# A helical minibinder against an almond disease resistance protein

The surface covered by this 65-residue minibinder belonged to a CC-NBS-LRR class disease resistance protein from Prunus dulcis. It comprised one face of a helix, where leucines and an isoleucine lay among charged side chains, along with the N-terminal segment and part of the C-terminal tail.

Target sequence: MANLAKLEFAALDLSGDNYLSWVLDAKIHLRANGLGQTIVDENDASPEENAKAMIFLRRHIHEALKSEYVVVDEPLVLWKALGERYDHQRTVTLPRARYE

Starting binder: SNEDLREEVIELMEEVGPEYFEMFYNLLREMEEEIRKFYPPGSPERREYLRELYRIFIRRLREVQ

Predicted starting complex, target first:
């Protein structure tokens, strides 16, 4: 029987090297807790649901990112900001490990 | 191959059990679609990004077992 408590949810690194892993981890944890809609456009999440999602997201980003986004209080806004910053799907190739 | 990796993801989802299968499957499909939006069919970038996605899924699905 699966136990989602076994999943480690590593903090998003300042470099963004683990961005894809972090996105998957965040989505798993939010959906498992009934909070999946908090990071979806035009959601109807309650203030309580948004607060819970912010707690999860803030716990799992680098301290410098917490400081940079300290005034952000909606999970969707934080989610989009991190995507703009780190989502290499839009403009870049995968990490360069194979170019050694 | 990516086909082999994806098959392994599905097998692991089945092993996780019916309680979480739909959640993981829906996540897989959503993240695959995001990758396909930005990389054309047959591109090496699409192939590599999907490979990375499948490897991450496999690791996470094994961790919850």
């Amino acid at each position: 029987m699966a136990n989602l408590a076994k999943l480690e949810f590593a903090a998003l690194d300042l470099s963004g090297d683990n961005y894809l892993s972090w996105v998957l981890d965040a989505k798993i944890h939010l959906r498992a807790n009934g909070l999946g809609q908090t990071i979806v456009d035009e959601n109807d999440a309650s203030p309580e649901e948004n607060a819970k999602a912010m707690i999860f997201l803030r716990r799992h980003i680098h301290e410098a990112l917490k400081s940079e986004y300290v005034v952000v209080d909606e999970p969707l806004v934080l989610w989009k900001a991190l995507g703009e910053r780190y989502d290499h799907q839009r403009t870049v190739t995968l990490p360069r490990a194979r170019y050694e | 191959s990516n086909e082999d990796l994806r098959e392994e993801v599905i097998e692991l989802m089945e092993e996780v059990g019916p309680e979480y299968f739909e959640m993981f499957y829906n996540l897989l499909r959503e993240m695959e679609e995001e990758i396909r939006k930005f990389y054309p069919p047959g591109s090496p970038e699409r192939r590599e990004y999907l490979r990375e996605l499948y490897r991450i899924f496999i690791r996470r699905l094994r961790e919850v077992q």

The binder met this surface mainly through its second and third helices. All structures and binding outcomes described here came from computational prediction, not measurement. Each variant was built on, and compared with, the best design so far, called the parent sequence. Residues belong to the binder unless labelled as the target's.

## Variant 1

The first variant combined M23I, E30R, E48V and E63K. M23 had packed against target R31, with which E30 formed a salt bridge, while E48 and E63 had touched target L94 and L7, respectively. It scored far below the parent sequence, and no reliable binding pose emerged. Placing arginine where an acid had paired with target R31 may have caused repulsion, although that mutation was not tested alone.

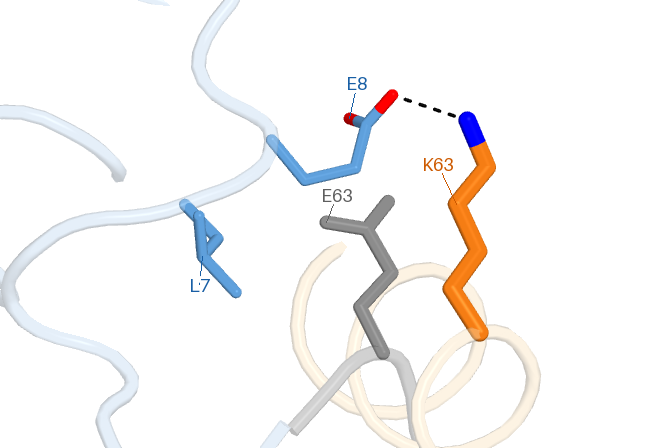
E63K is shown near target L7 and E8, with the old side chain gray, the new one orange and target residues blue. The close-ups each come from a single predicted structure, whose polar contacts are dashed; only those that persist from model to model count as bonds in the text.

## Variant 2

F24L, L27M, E48I and Q65E came next. F24 had contacted target L4 and I28; L27, target K27, I28 and R31; and E48, target L94. Q65 had made a backbone hydrogen bond to target K6. Predicted affinity fell sharply. M27 added a contact with target L24, but the binder's L24 no longer reached target I28, and I48 and E65 had no stable partners. Leucine may have been too small to replace the ring at position 24.

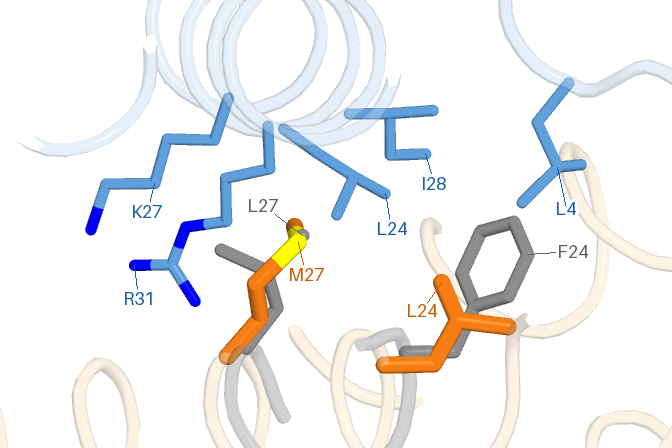
L27M and F24L are shown with target L4, L24, K27, I28 and R31.

## Variant 3

This variant carried E30F, E34R, E48K and I56L. E30 had paired with target R31, E34 had lacked a steady partner, E48 had touched target L94, and I56 had rested on target L20, S21 and L24. Predicted binding was much weaker, with no dependable pose. Removing acids and adding bases near target K27 and R31 was a plausible cause.

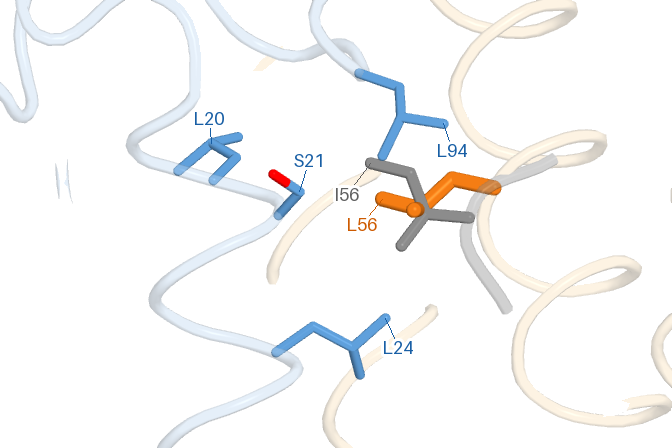
I56L is shown with target L20, S21, L24 and L94.

## Variant 4

E52W and F57W put tryptophans in the third helix, where E52 had lain against target L20 and F57 against target L24. The result was far inferior by the score. Both tryptophans kept those partners, while M31 lost target V23 and V64 lost target N3. The bulky rings may have disturbed the fit elsewhere, but the contacts did not clearly explain so large a drop.

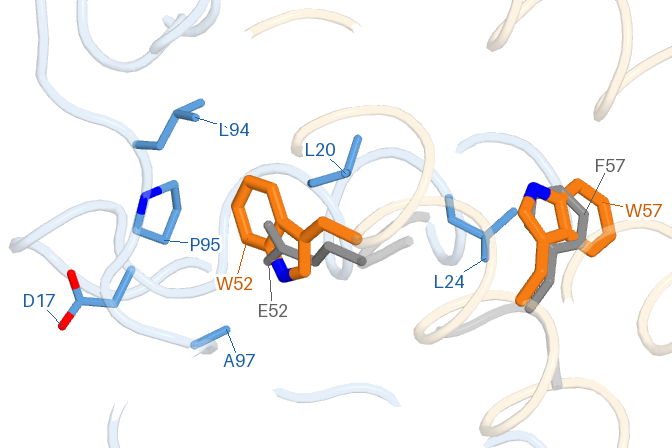
E52W and F57W are shown among target residues including L20, L24 and L94.

## Variant 5

L27E, M31K, E45N and E48R were made together. L27 had packed on target K27, I28 and R31, and M31 on target V23 and L24; E45 had grazed target L94, which E48 also touched. Predicted binding was greatly reduced, and the binder could not be placed with confidence. Charges at positions 27 and 31 were probably costly to bury against a largely nonpolar helix face.

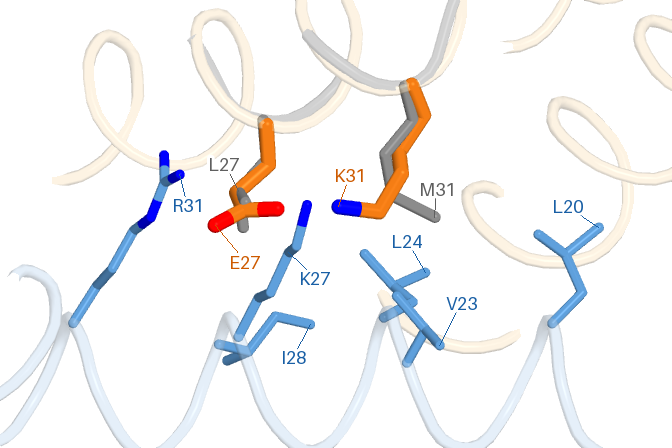
M31K and L27E, with the variant laid onto the earlier design's pose, are shown near target V23, L24, K27, I28 and R31.

## Variant 6

The mutations were F24K, F38Y, F57T and V64I. F24 had covered target L4 and I28, F38 had brushed target R90, and F57 had met target L24. V64 had lain along target A2, N3, L4 and L7, with a backbone hydrogen bond to target N3. Predicted affinity fell steeply. K24 and T57 scarcely reached the target, Y38 met target Q89, and I64 retained only target L7. Losing the rings at 24 and 57 likely stripped away hydrophobic packing.

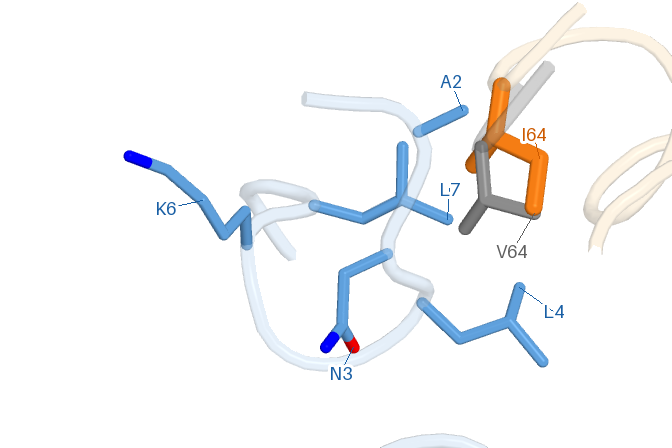
V64I is shown with target A2, N3, L4, K6 and L7.

## Variant 7

I35M changed a residue with no steady target contact, and E48D shortened the acid touching target L94. Predicted binding was essentially unchanged. Neither new side chain held a contact, which suggested that the one between E48 and target L94 was dispensable.

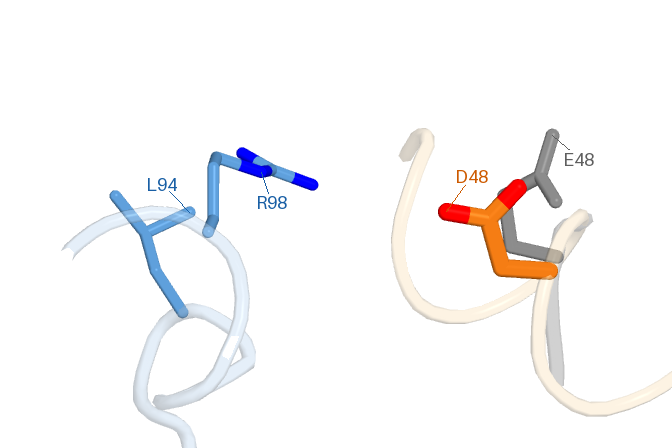
E48D is shown with target L94 and R98.

## Variant 8

Here M13I, Y39F, Y49R and V64I were combined. M13 had made no lasting contact, Y39 had grazed target V92, Y49 had packed on target L20 and L94, and V64 had lined the target's N-terminal segment. The variant scored about level with the parent sequence. F39 met target R90, while R49 kept target L20 and formed a salt bridge with target D87. I64 preserved valine's contacts, so V64I alone was unlikely to explain variant 6.

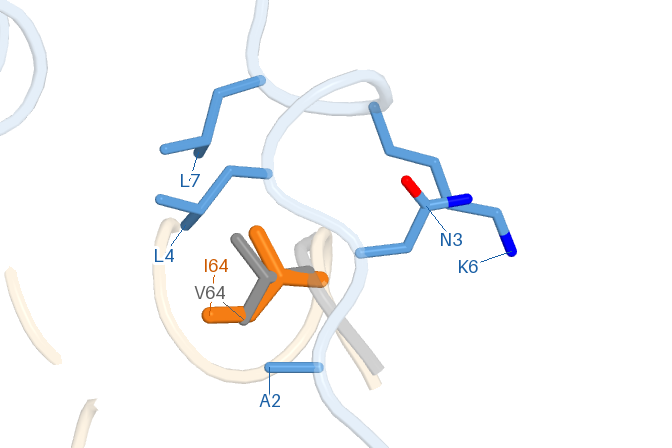
V64I is shown beside target A2, N3, L4, K6 and L7.

## Variant 9

I56V trimmed the side chain lying on target L20, S21 and L24, and E63K reversed the charge beside target L7. Predicted affinity held about steady. V56 gave up target L20, and K63 leaned on target K6. Both seemed tolerable, making E63K an unlikely cause of the drop in variant 1.

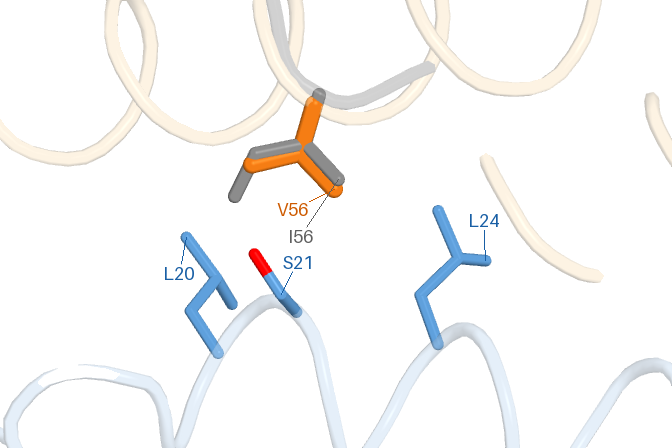
I56V is shown with target L20, S21 and L24.

## Variant 10

L27E returned alongside E34Y, Y49I and E63Y. L27 had contacted target K27, I28 and R31; Y49, target L20 and L94; E63, target L7; and E34, nothing consistently. Predicted binding was far weaker. E27 formed salt bridges with target K27 and R31 but lost target I28. Y34 and I49 made only glancing contacts, and Y63 lay on target K6 and L7. The new ion pairs may not have repaid the loss of nonpolar packing.

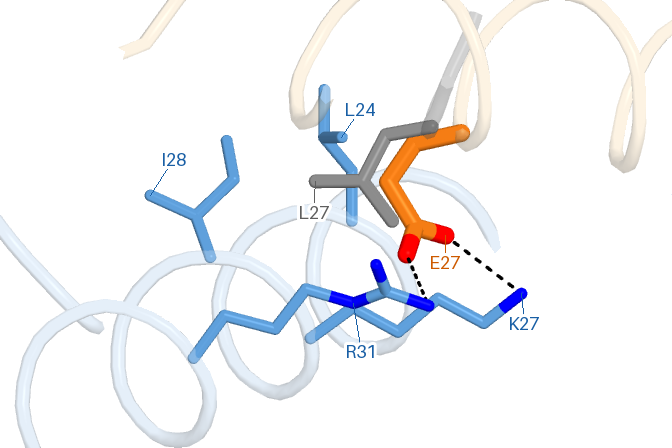
L27E is shown with target L24, K27, I28 and R31.

## Variant 11

F38K replaced a ring that had just reached target R90, and I56L altered the residue on target L20, S21 and L24. Predicted affinity rose, and this variant became the parent sequence. K38 formed a salt bridge with target D87. L56 kept target L20 and S21, while R60 gained a hydrogen bond to target S21 and packing on target I28. Either mutation could have helped, the lysine by supplying a complementary charge and the leucine by subtly reseating the third helix.

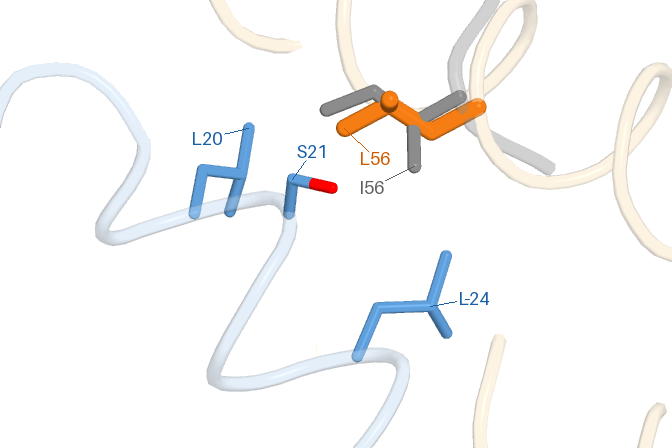
I56L is shown beside target L20, S21 and L24.

## Variant 12

Y20K, M23T, L27F and Y39R followed. In the new parent sequence, Y20 had touched target A2 and L4; M23, target R31; L27, target L24, K27, I28 and R31; and Y39, target T91. The variant scored far lower. The pose shifted, K20 and T23 lost steady contact, F27 kept only target K27 and I28, and R39 grazed target D87. Reshaping several neighbours on the second helix probably spoiled its fit.

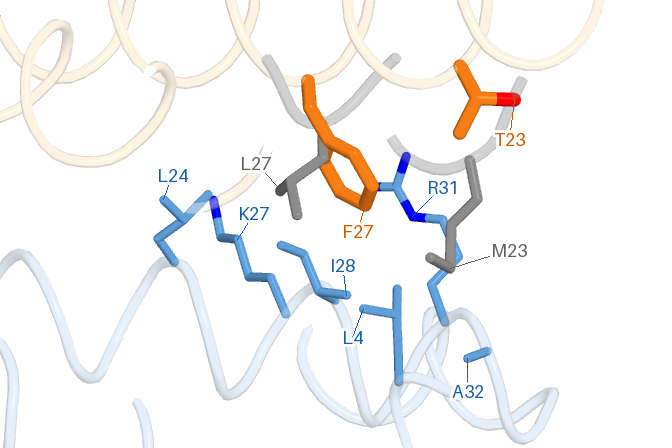
L27F and M23T are shown with target L4, L24, K27, I28, R31 and A32.

## Variant 13

This set comprised M23F, E34D, E52L and E63A. M23 had packed on target R31, E34 had by now paired with target K27, E52 had lain on target L20, and E63 had skimmed target K6, L7 and E8. Predicted binding was improved, and all these mutations were carried forward.

F23 spread across target M1, L4, I28, R31 and A32, bridging the N-terminus and the helix. D34 kept the salt bridge, L52 gave target L20 a nonpolar partner, and A63 only brushed target L7. R60 also paired with target E8, perhaps helped by removal of the acid at 63. The ring's wider reach was an attractive explanation, though no variant isolated it.

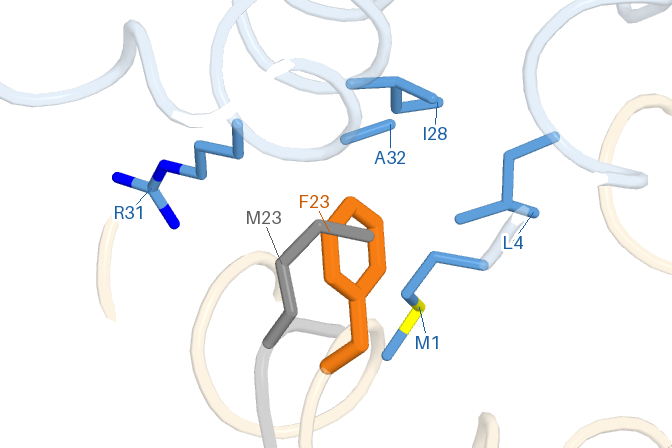
M23F is shown with target M1, L4, I28, R31 and A32.

## Variant 14

E48D changed a residue that no longer had a steady contact, and L56F enlarged the one on target L20 and S21. Predicted binding was sharply reduced. D48 grazed target R98, and F56 lay on target S21, L24 and D25 in a shifted pose. Y20 and F23 lost target M1, and D34 lost its salt bridge. Since E48D had been tolerated earlier, crowding by the ring was the likelier cause.

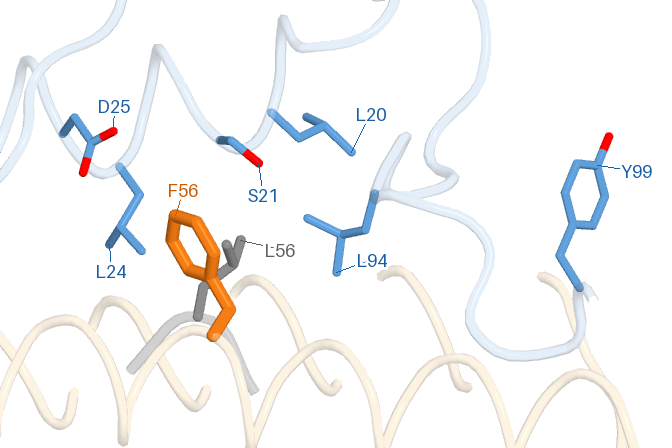
L56F is shown among target residues including L20, S21, L24 and D25.

## Variant 15

Y39K and P44L altered residues that had lightly touched target R90 and L94, respectively. The score hardly moved. K39 met target Q89 and L44 held no contact, consistent with both positions being peripheral.

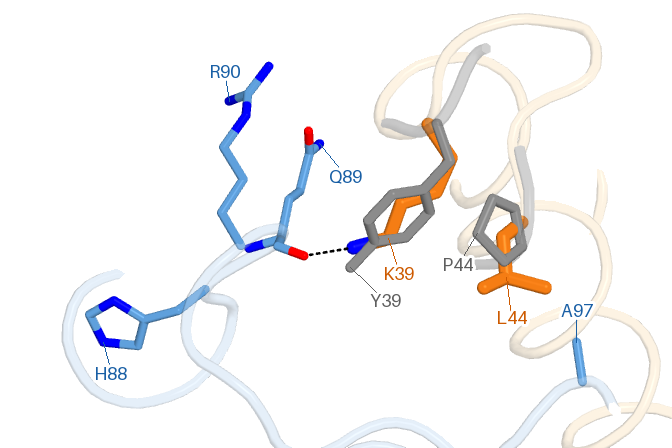
Y39K and P44L are shown with target H88, Q89, R90 and A97.

## Variant 16

Y20G removed the ring on target M1 and L4, and R59Q removed a salt bridge to target E8. Predicted binding was about the same. G20 only brushed target M1, Q59 had no stable partner, and R60 exchanged target E8 for target L7. Neither the tyrosine nor the pairing with target E8 appeared essential.

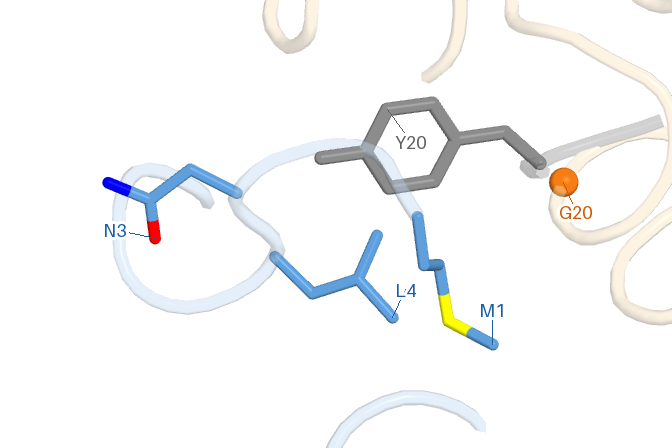
Y20G is shown with target M1, N3 and L4.

## Variant 17

F57Y added a hydroxyl to the ring on target L24. R60N shortened an arginine that had paired with target E8 and D25, hydrogen-bonded to target S21 and packed on target I28. The variant was markedly inferior by the score. Y57 lost steady contact, and F23 lost target M1 and L4. N60 touched target L7 and I28 and hydrogen-bonded to target D25, which R59 now paired with. A poorly accommodated hydroxyl or the loss of arginine's reach could have been responsible.

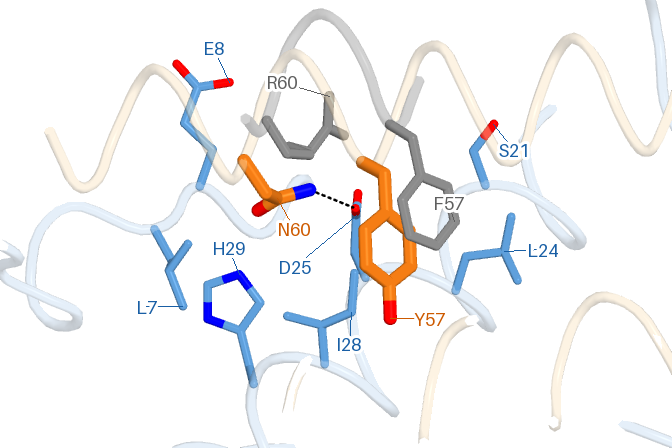
R60N and F57Y are shown among target residues including L7, E8, S21, L24, D25 and I28.

## Variant 18

F23Y, K38R, E48N and R59L were introduced together. F23 had spanned target M1, L4, I28, R31 and A32; K38 and R59 had paired with target D87 and E8, respectively; and E48 had lacked a partner. Predicted affinity fell a long way. Y23 hydrogen-bonded to the backbone of target I28 but lost target M1 and A32. R38 kept its salt bridge, and N48 and L59 made no steady contact. Because other changes at 48 and 59 had been tolerated, suspicion fell mainly on the hydroxyl at 23.

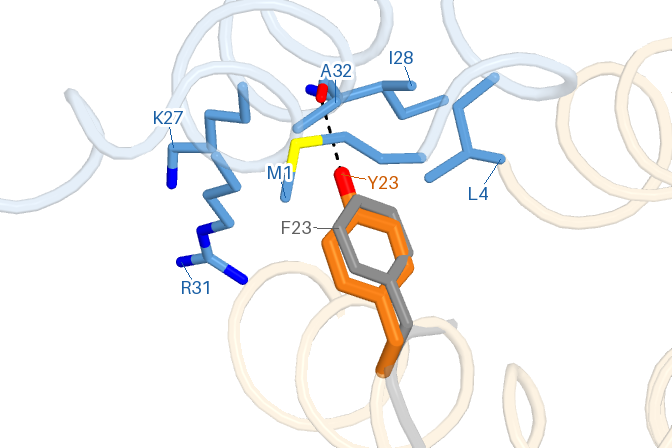
F23Y is shown with target M1, L4, K27, I28, R31 and A32.

## Variant 19

L27I changed the branching of the residue on target L24, K27 and I28, and E48D shortened an acid with no steady partner. Predicted binding was effectively unchanged. I27 traded target L24 for target R31, D48 stayed free, and D34 lost its salt bridge. A similarly sized aliphatic side chain apparently sufficed at 27.

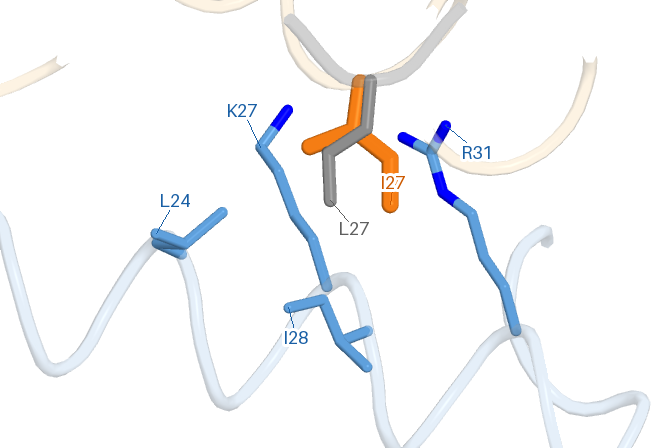
L27I is shown with target L24, K27, I28 and R31.

## The best design and what the predictions favored

Variant 13 was the best overall, carrying M23F, E34D, F38K, E52L, I56L and E63A. It scored far above the starting binder, and its interface was predicted with confidence.

Final binder: SNEDLREEVIELMEEVGPEYFEFFYNLLREMEEDIRKKYPPGSPERREYLRLLYRLFIRRLRAVQ

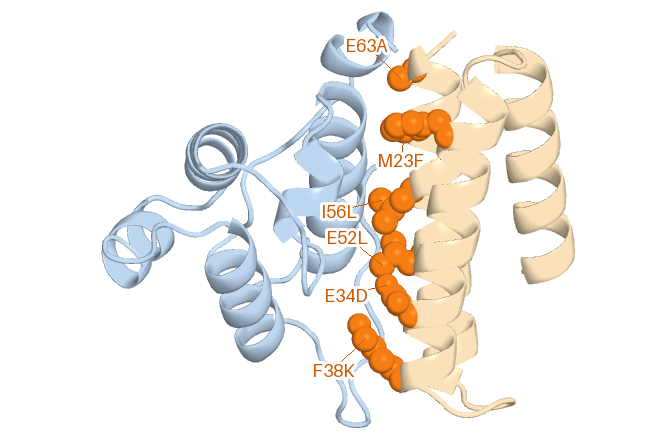
The final complex is shown with the target pale blue, the binder pale orange and the side chains that differ from the start as orange spheres.

The predictions favored a closely fitted hydrophobic centre. Phenylalanines at 23 and 24 covered target L4 and I28, leucine or isoleucine suited 27, and M31 and F57 met target L24. Leucines at 52 and 56 lay on target L20, and valine at 64 on target L7.

Around this centre, the predictions favored complementary charges: an acid at 30 facing target K27 and R31, lysine at 38 facing target D87, and arginine at 60 reaching target D25 and S21. Positions 20, 39, 44, 48, 59 and 63 each tolerated some change.

The changes to avoid were charges at 24, 27 or 31, loss of the acid at 30, a ring at 56, tyrosine at 23, and replacement of F24, F57 or R60. All appeared in variants with much weaker predicted binding, though always alongside other mutations, so their individual effects remained inferences.